# A minibinder at the edge of the SUMO β-sheet

The starting design was a 93-residue minibinder that laid its fifth strand along the β-sheet of small ubiquitin-related modifier (SUMO) from Thalictroideae. All structures and outcomes here were computed rather than measured, so every statement about binding is a prediction.

Target sequence: MSTVSKRKRGEDSKETSMNHPNHVNLKVKGLDGTEVCYRVKRNLPLGQLLNTYCERQSLEFKTVAFLLNGKRIKERHTPAQLHMEDGDEIDAMLHQGGGGPEV

Starting binder: SVRELIRELERRGKTMAEREIRDENGRLYRIVLVELGGRYYALLYNENGNVVAVYEVLSPGIMIRRPANEERVTEEMLDAMYELYREVKRRRQ

The predicted pose of the binder on its target:
């Protein structure tokens, strides 16, 4: 009698990407034409990348909208959840709502 | 420039950790994690001692690419850079 061990394929199933890279190369483009190239694990939230971009560009995070293909990105989303691929570009834009001078 | 960054890292950087790794063809590389100015960088050396990649490591799993060479960097090398960074950050907390 052959014993068939029926176990969940949780761990093996989670390795669905044979030869699939665990990283994605992303580009963040500002309105001034600057570009920063990041290499990011697919399973990590983008929040730190987006916050670091703002820090390095001397931008306040709350004033910037980040878009992938015109769709707003949330800090908790990962590249895997958004199905990002190498070369994908995130557009960094100032929030709509008027940047009029302060009084 | 990247060349100027590499020179500064090699001259003034504090080596925090290092690891050897081989590619699929058995070629030996060395990964050196360096701290300079509060930032962390991973340098990848080939067997001839030349730097073939430089990354600024922001956190485990996120780095800024600083193109230095056209050589391929494997996924295993990237994971090793993150592991070194995580180990160093854990000890310095």
């Amino acid at each position: 009698m052959s014993t068939v061990s029926k176990r969940k394929r949780g761990e093996d199933s989670k390795e669905t990407s044979m030869n699939h890279p665990n990283h994605v190369n992303l580009k963040v483009k500002g309105l001034d034409g600057t570009e920063v190239c990041y290499r990011v694990k697919r399973n990590l939230p983008l929040g730190q990348l987006l916050n670091t971009y703002c820090e390095r560009q001397s931008l306040e995070f709350k004033t910037v909208a980040f878009l992938l293909n015109g769709k707003r990105i949330k800090e908790r989303h990962t590249p895997a959840q958004l199905h990002m691929e190498d070369g994908d570009e995130i557009d960094a834009m100032l929030h709509q709502g008027g940047g009029g001078p302060e009084v | 420039s990247v060349r100027e960054l590499i020179r500064e890292l090699e001259r003034r950087g504090k080596t925090m950790a290092e690891r050897e790794i081989r590619d699929e063809n058995g070629r030996l590389y060395r990964i050196v994690l360096v701290e300079l100015g509060g930032r962390y960088y991973a340098l990848l050396y080939n067997e001839n001692g030349n730097v073939v990649a430089v990354y600024e490591v922001l956190s485990p799993g996120i780095m800024i690419r600083r193109p230095a060479n056209e050589e391929r960097v494997t996924e295993e090398m990237l994971d090793a850079m993150y592991e070194l960074y995580r180990e160093v950050k854990r000890r310095r907390q």

The binder's G61, M63 and R65 formed backbone hydrogen bonds with the target's K41, R39 and C37, respectively. Binder I62 lay against target V40, Q48 and L49, between sheet and helix. On one flank, the binder's fourth strand met the target helix, with a salt bridge from binder E56 to target R56. On the other, the binder's second helix covered target N22, H23, R39 and K41. Each variant was made from the baseline, the best design up to that point.

## The paired strand and its flanks

The first variant combined R39L, I62V and E75V, and predicted affinity fell sharply. No reliable pose emerged. The substitutions removed a third-strand arginine lying near the like-charged target R56, shortened the side chain between sheet and helix, and took away a helix glutamate bonded to target N22, H23 and R39. Their individual effects could not be separated.

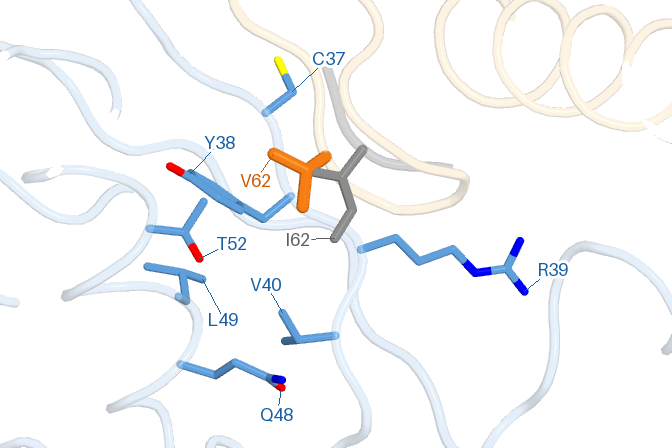
I62V near target V40, Q48 and L49, with the old side chain gray, the new one orange and target residues blue. Dashes in these pictures mark polar contacts in a single prediction; a bond that most other predictions lack is treated as absent in the text.

With R65P, in the fifth strand, predicted affinity rose. The arginine had rested against target N25, C37, Y38 and R39; proline touched only C37 and Y38 and gave up the backbone hydrogen bond to C37. Meanwhile, binder L58 reached target R56 and binder I62 reached target Y38, although two other contacts lapsed. Proline may have stiffened the strand or relieved repulsion from target R39. This variant became the baseline.

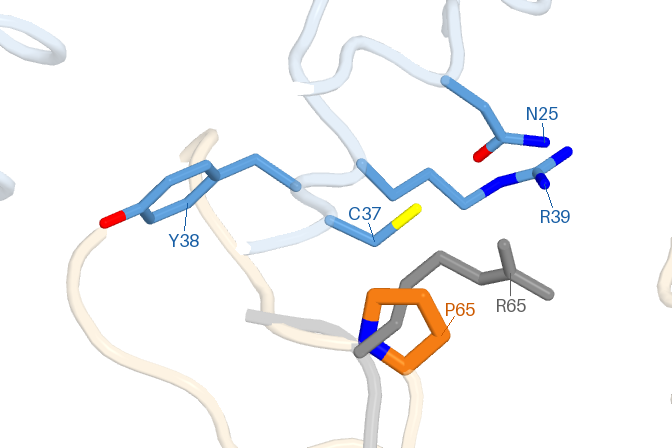
R65P beside target N25, C37, Y38 and R39.

Together, R39Y, L58W and Y82Q were computed to be favorable, and all were kept. In the fourth strand, tryptophan lay across target T52, E55 and R56, where leucine had touched Y38, T52 and R56. Its broad ring plausibly suited the aliphatic portions of these polar side chains. Binder Y39 made no lasting contact but removed a positive charge near target R56. Binder Q82 exchanged packing on target H23 and K41 for a hydrogen bond to H23, and binder Y55 gained one to target R39. No single substitution could be credited.

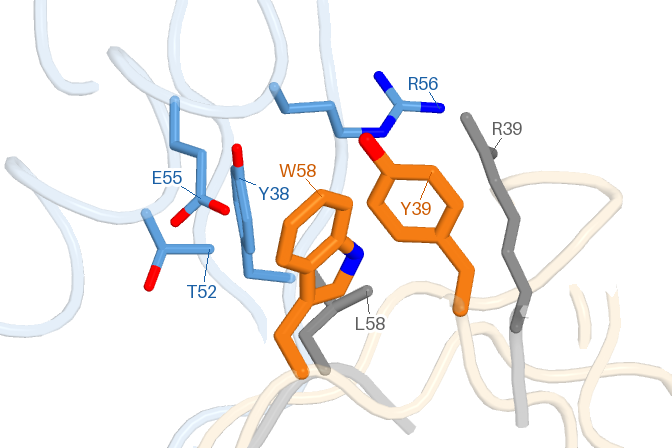
L58W and R39Y with target Y38, T52, E55 and R56.

## The groove between sheet and helix, and its surroundings

Pairing I62E with E75H lowered predicted affinity steeply. Binder I62 had occupied a groove lined by target Y38, L44, Q48, L49 and T52, while binder E75 had hydrogen-bonded to the target's N22 backbone and H23. With a charge added at one site and removed at the other, the complex could not be modeled with confidence.

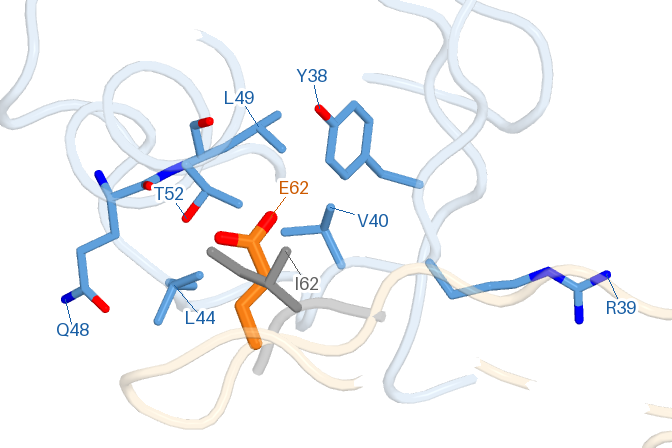
I62E laid onto the earlier pose, among target Y38, L44, Q48, L49 and T52.

I62E alone was also computed to be strongly unfavorable, again without a dependable pose. It was therefore sufficient for the preceding loss, leaving the effect of E75H unknown. A carboxylate in this largely nonpolar groove would probably shed water without finding a compensating partner.

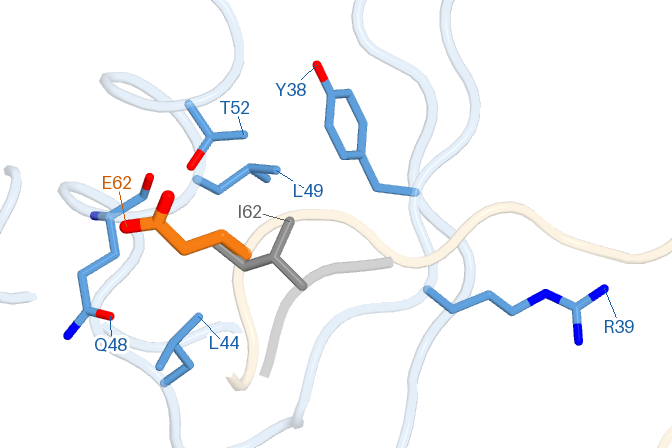
I62E laid onto the earlier pose, facing target Y38, L49 and T52.

The next variant carried Y55R and R66N, and its predicted affinity fell far below the baseline. No convincing placement was found. Binder Y55, in the fourth strand, had both leaned on and hydrogen-bonded to target R39, so arginine there may have set two positive charges against each other. The loop substitution R66N removed a like charge near target R56, but any benefit was hidden.

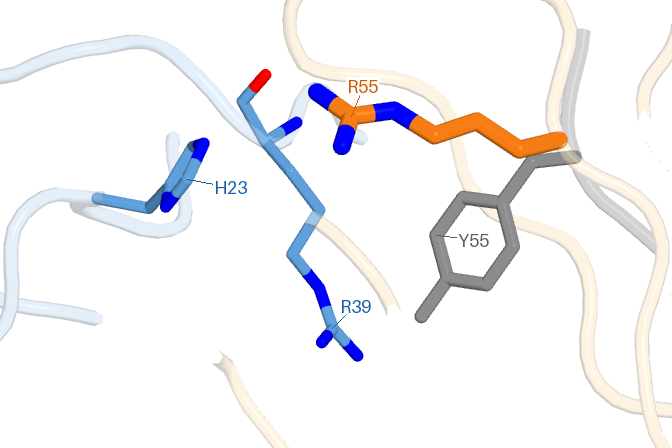
Y55R laid onto the earlier pose, near target H23 and R39.

I62S brought a large fall in predicted affinity. Serine only grazed the groove that isoleucine had filled, and the binder shifted, losing hydrogen bonds from its Y55 and E70 to target R39 and from its G61 to target K41. Even without a charge, a small polar residue apparently could not hold the strand in place.

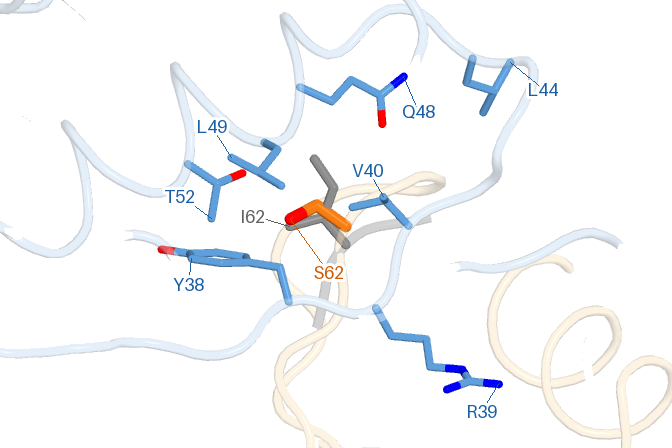
I62S with target Y38, V40, L44, Q48, L49 and T52.

## Target R39 and the surrounding contacts

M63F with Q82H was computed to be markedly unfavorable. Phenylalanine kept the methionine's backbone bond to target R39 and added packing on target H23. However, binder H82 lacked the glutamine's hydrogen bond to H23 and merely brushed target K41. The hydrogen bond from binder Y55 to target R39 and the salt bridge from binder D79 to target K41 also disappeared. These polar losses may have outweighed the new packing.

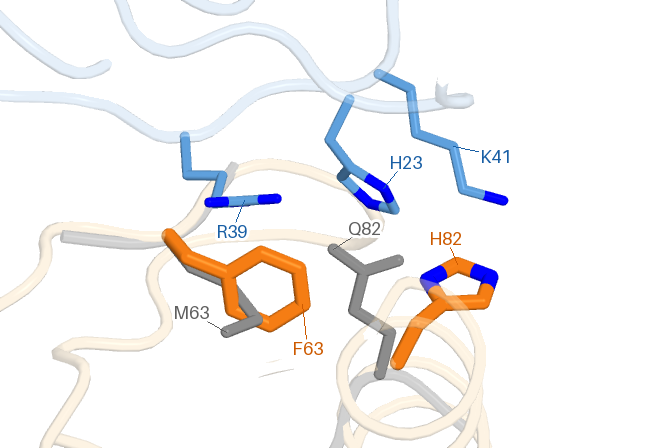
M63F and Q82H near target H23, R39 and K41.

Predicted affinity dropped heavily with E56R. The binder's fourth-strand glutamate had formed a salt bridge with target R56, and the variant yielded no trustworthy pose. Charge reversal most likely turned attraction into repulsion.

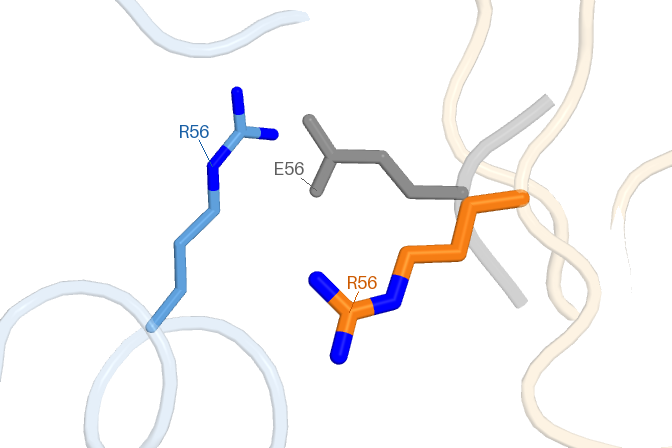
Binder substitution E56R opposite target R56.

The combination of M63G, A68V and L78A was likewise computed to be highly unfavorable, and its pose was uncertain. Binder M63 had paired with the backbone of target R39, A68 in a binder loop had skimmed target C37, and L78 in the binder helix had rested on target H23. Glycine may have loosened the strand while alanine reduced packing, but neither was tested alone.

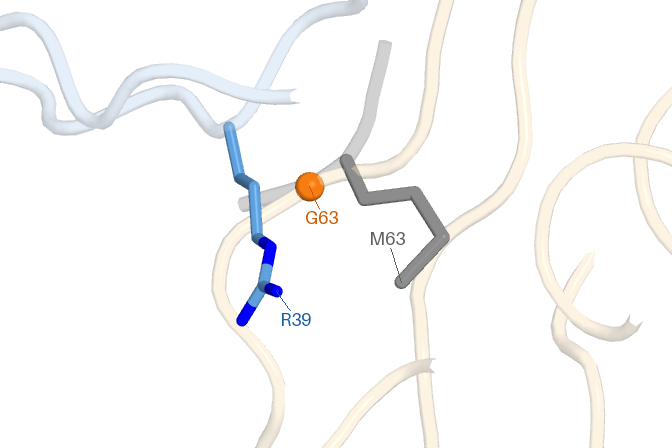
M63G beside target R39.

When M63K, A68S and E75K were introduced together, predicted affinity fell substantially. The model gave no secure arrangement. Two new lysines near the target's basic R39 and K41 could have been repelled, and one replaced the glutamate bonded to target N22 and H23. The part played by serine, near target C37, was unclear.

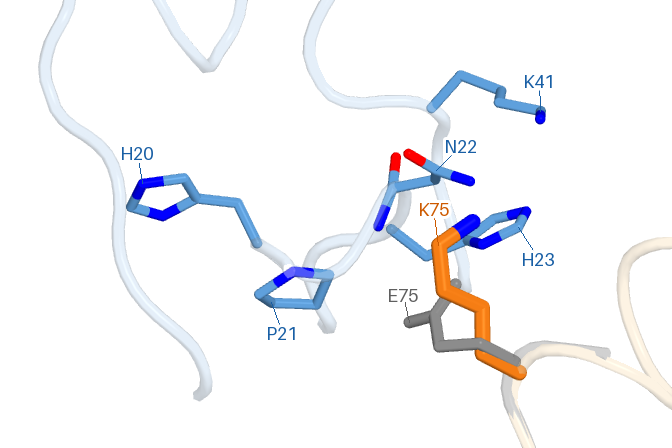
E75K laid onto the earlier pose, near target P21, N22, H23 and K41.

G61V, in the loop before the fifth strand, caused a steep fall in predicted affinity. Glycine had made a backbone hydrogen bond with target K41; with valine, no credible pose remained. The turn may need glycine's backbone freedom, or may lack room for a branched side chain.

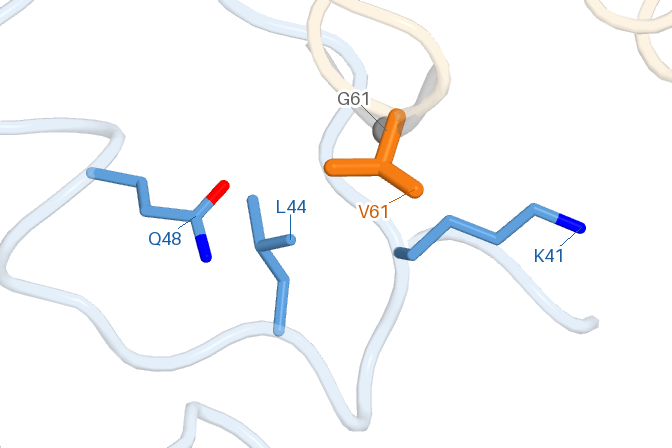
G61V near target K41, L44 and Q48.

## The two faces of the strand and the binder helix

I62L and M63F together raised predicted affinity and entered the baseline. Leucine kept the groove contacts with target Y38, Q48, L49 and T52, exchanging L44 for V40. On the strand's other face, phenylalanine lay against target H23 and R39 and preserved the backbone pairing. Better nonpolar fit on both faces may have offset the hydrogen bonds lost by binder E70 and Q82. Since M63F had also appeared in an unfavorable variant, its value on its own remained unsettled.

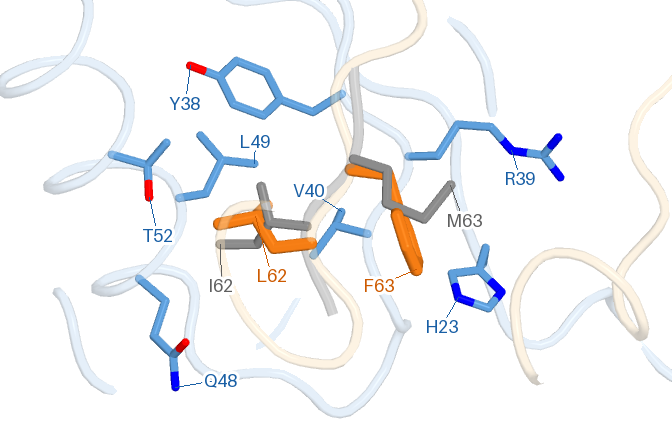
I62L and M63F with target H23, Y38, R39, V40 and L49.

Predicted affinity rose again with Y39L and Q82S, which were both carried forward. Binder Y39 had only marginal contact with target E55, as had binder Q82 with target K41. Neither replacement touched the target consistently, and the salt bridge from binder D79 to target K41 was lost. The contacts did not explain the gain.

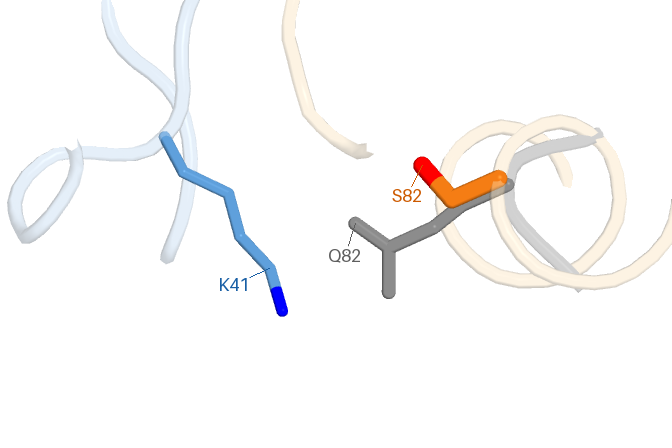
Q82S near target K41.

E75D left predicted affinity essentially unchanged and was not adopted. The shorter acid kept the hydrogen bonds to target N22 and H23 but no longer packed on H23, while the bridge between binder D79 and target K41 returned. The carboxylate seemed to matter more than its reach.

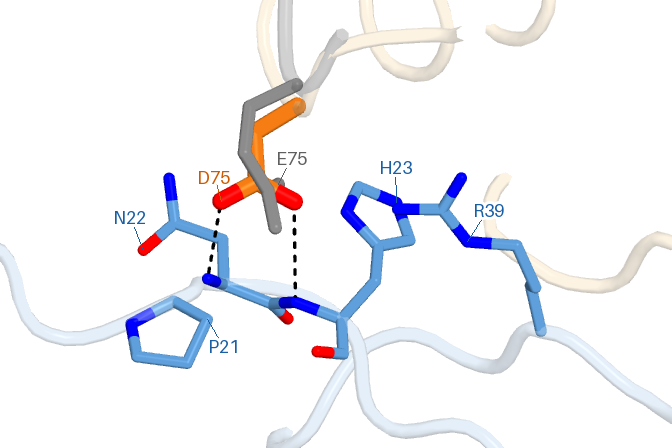
E75D beside target P21, N22, H23 and R39.

Y55Q with F63Y was computed to be severely unfavorable. Tyrosine at binder position 63 kept the phenylalanine's contacts, but Q55 scarcely reached target R39, giving up both packing and a hydrogen bond. The pose moved, and binder I64, V73 and E75 each lost a contact. Removal of the Y55 ring was a plausible cause, though the new hydroxyl at 63 could have contributed.

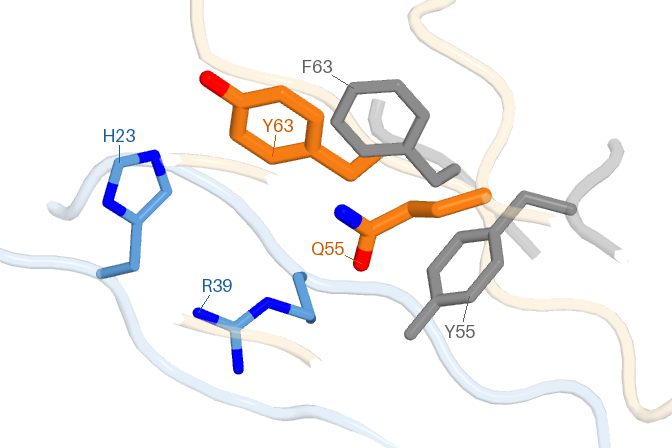
F63Y and Y55Q around target H23 and R39.

Combining F63Y with I64D sent predicted affinity sharply down, leaving no well-defined pose. Binder I64, in the fifth strand, had packed against target V36, Y38 and R56. Aspartate probably suited that largely nonpolar surface poorly despite the nearby arginine, although F63Y again confounded the comparison.

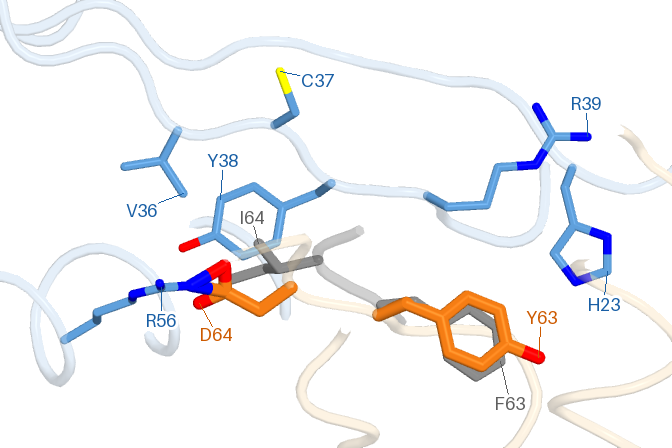
F63Y and I64D with target H23, V36, Y38, R39 and R56.

A68F made no appreciable difference to predicted affinity, and the baseline kept alanine. That loop residue had touched target C37, whereas phenylalanine found no stable partner, suggesting that the contact mattered little.

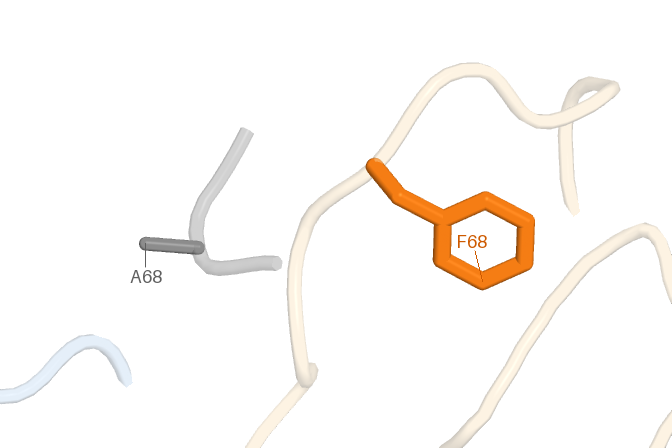
A68F, with the old binder laid onto the new pose and no target residue close enough to draw.

With L62F, F63T and R66K, predicted affinity fell a long way. Phenylalanine in the groove gained target Y38 but lost Q48. Threonine kept the backbone bond to target R39 without the packing on H23 and R39, and lysine, replacing the arginine near target R56, made no persistent contact. The binder shifted, and its Y55, W58 and I64 each lost packing. Crowding on one face of the strand and poor coverage on the other may both have contributed.

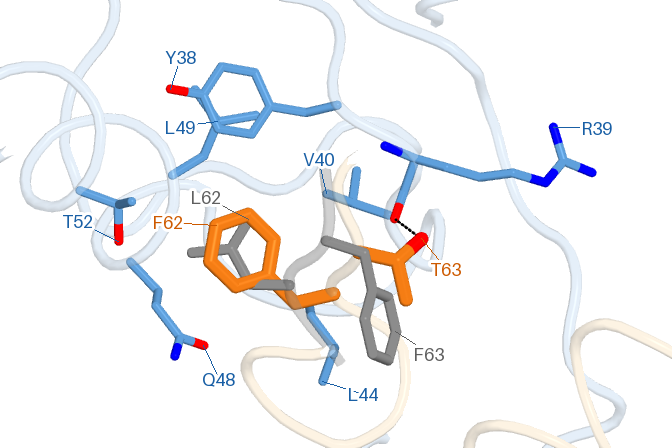
L62F and F63T with target Y38, R39, V40, Q48, L49 and T52.

## The interface as a whole

The best design was the baseline established by Y39L and Q82S. Relative to the start it carried R39L, L58W, I62L, M63F, R65P and Y82S, with a confidently modeled interface and much higher predicted affinity.

Final binder: SVRELIRELERRGKTMAEREIRDENGRLYRIVLVELGGLYYALLYNENGNVVAVYEVWSPGLFIPRPANEERVTEEMLDAMSELYREVKRRRQ

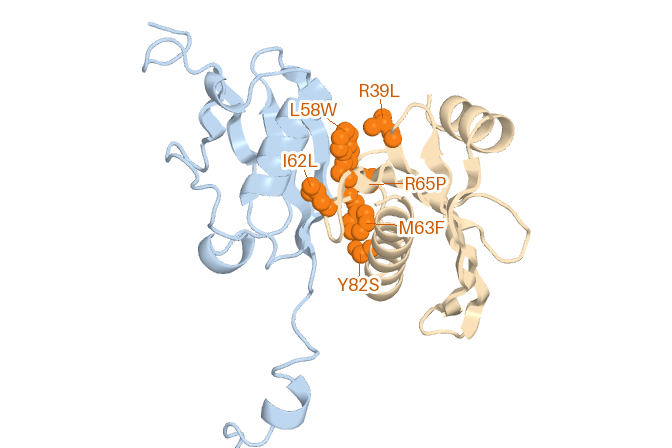
The final complex, with the target pale blue, the binder pale orange and side chains that differ from the start as orange spheres.

The predictions favored a binder strand paired with the backbone of target R39 and K41, entered through glycine at 61 and carrying proline at 65. Binder position 62 called for leucine or isoleucine in the groove around target L49 and T52. The best design also had phenylalanine at 63 and leucine at 78 against target H23 and R39, and isoleucine at 64 over target V36 and Y38, though these were only varied in combinations.

On the flanks, the models favored glutamate at binder position 56 opposite target R56 and either acid at 75 beside target N22 and H23. They also supported, less directly, tyrosine at 55 on target R39 and tryptophan at 58 on the target helix. Binder positions 39, 68 and 82 needed no steady target contact. The predictions argued against charged or small polar residues in the groove, valine at 61, and new positive charges facing the target's arginines.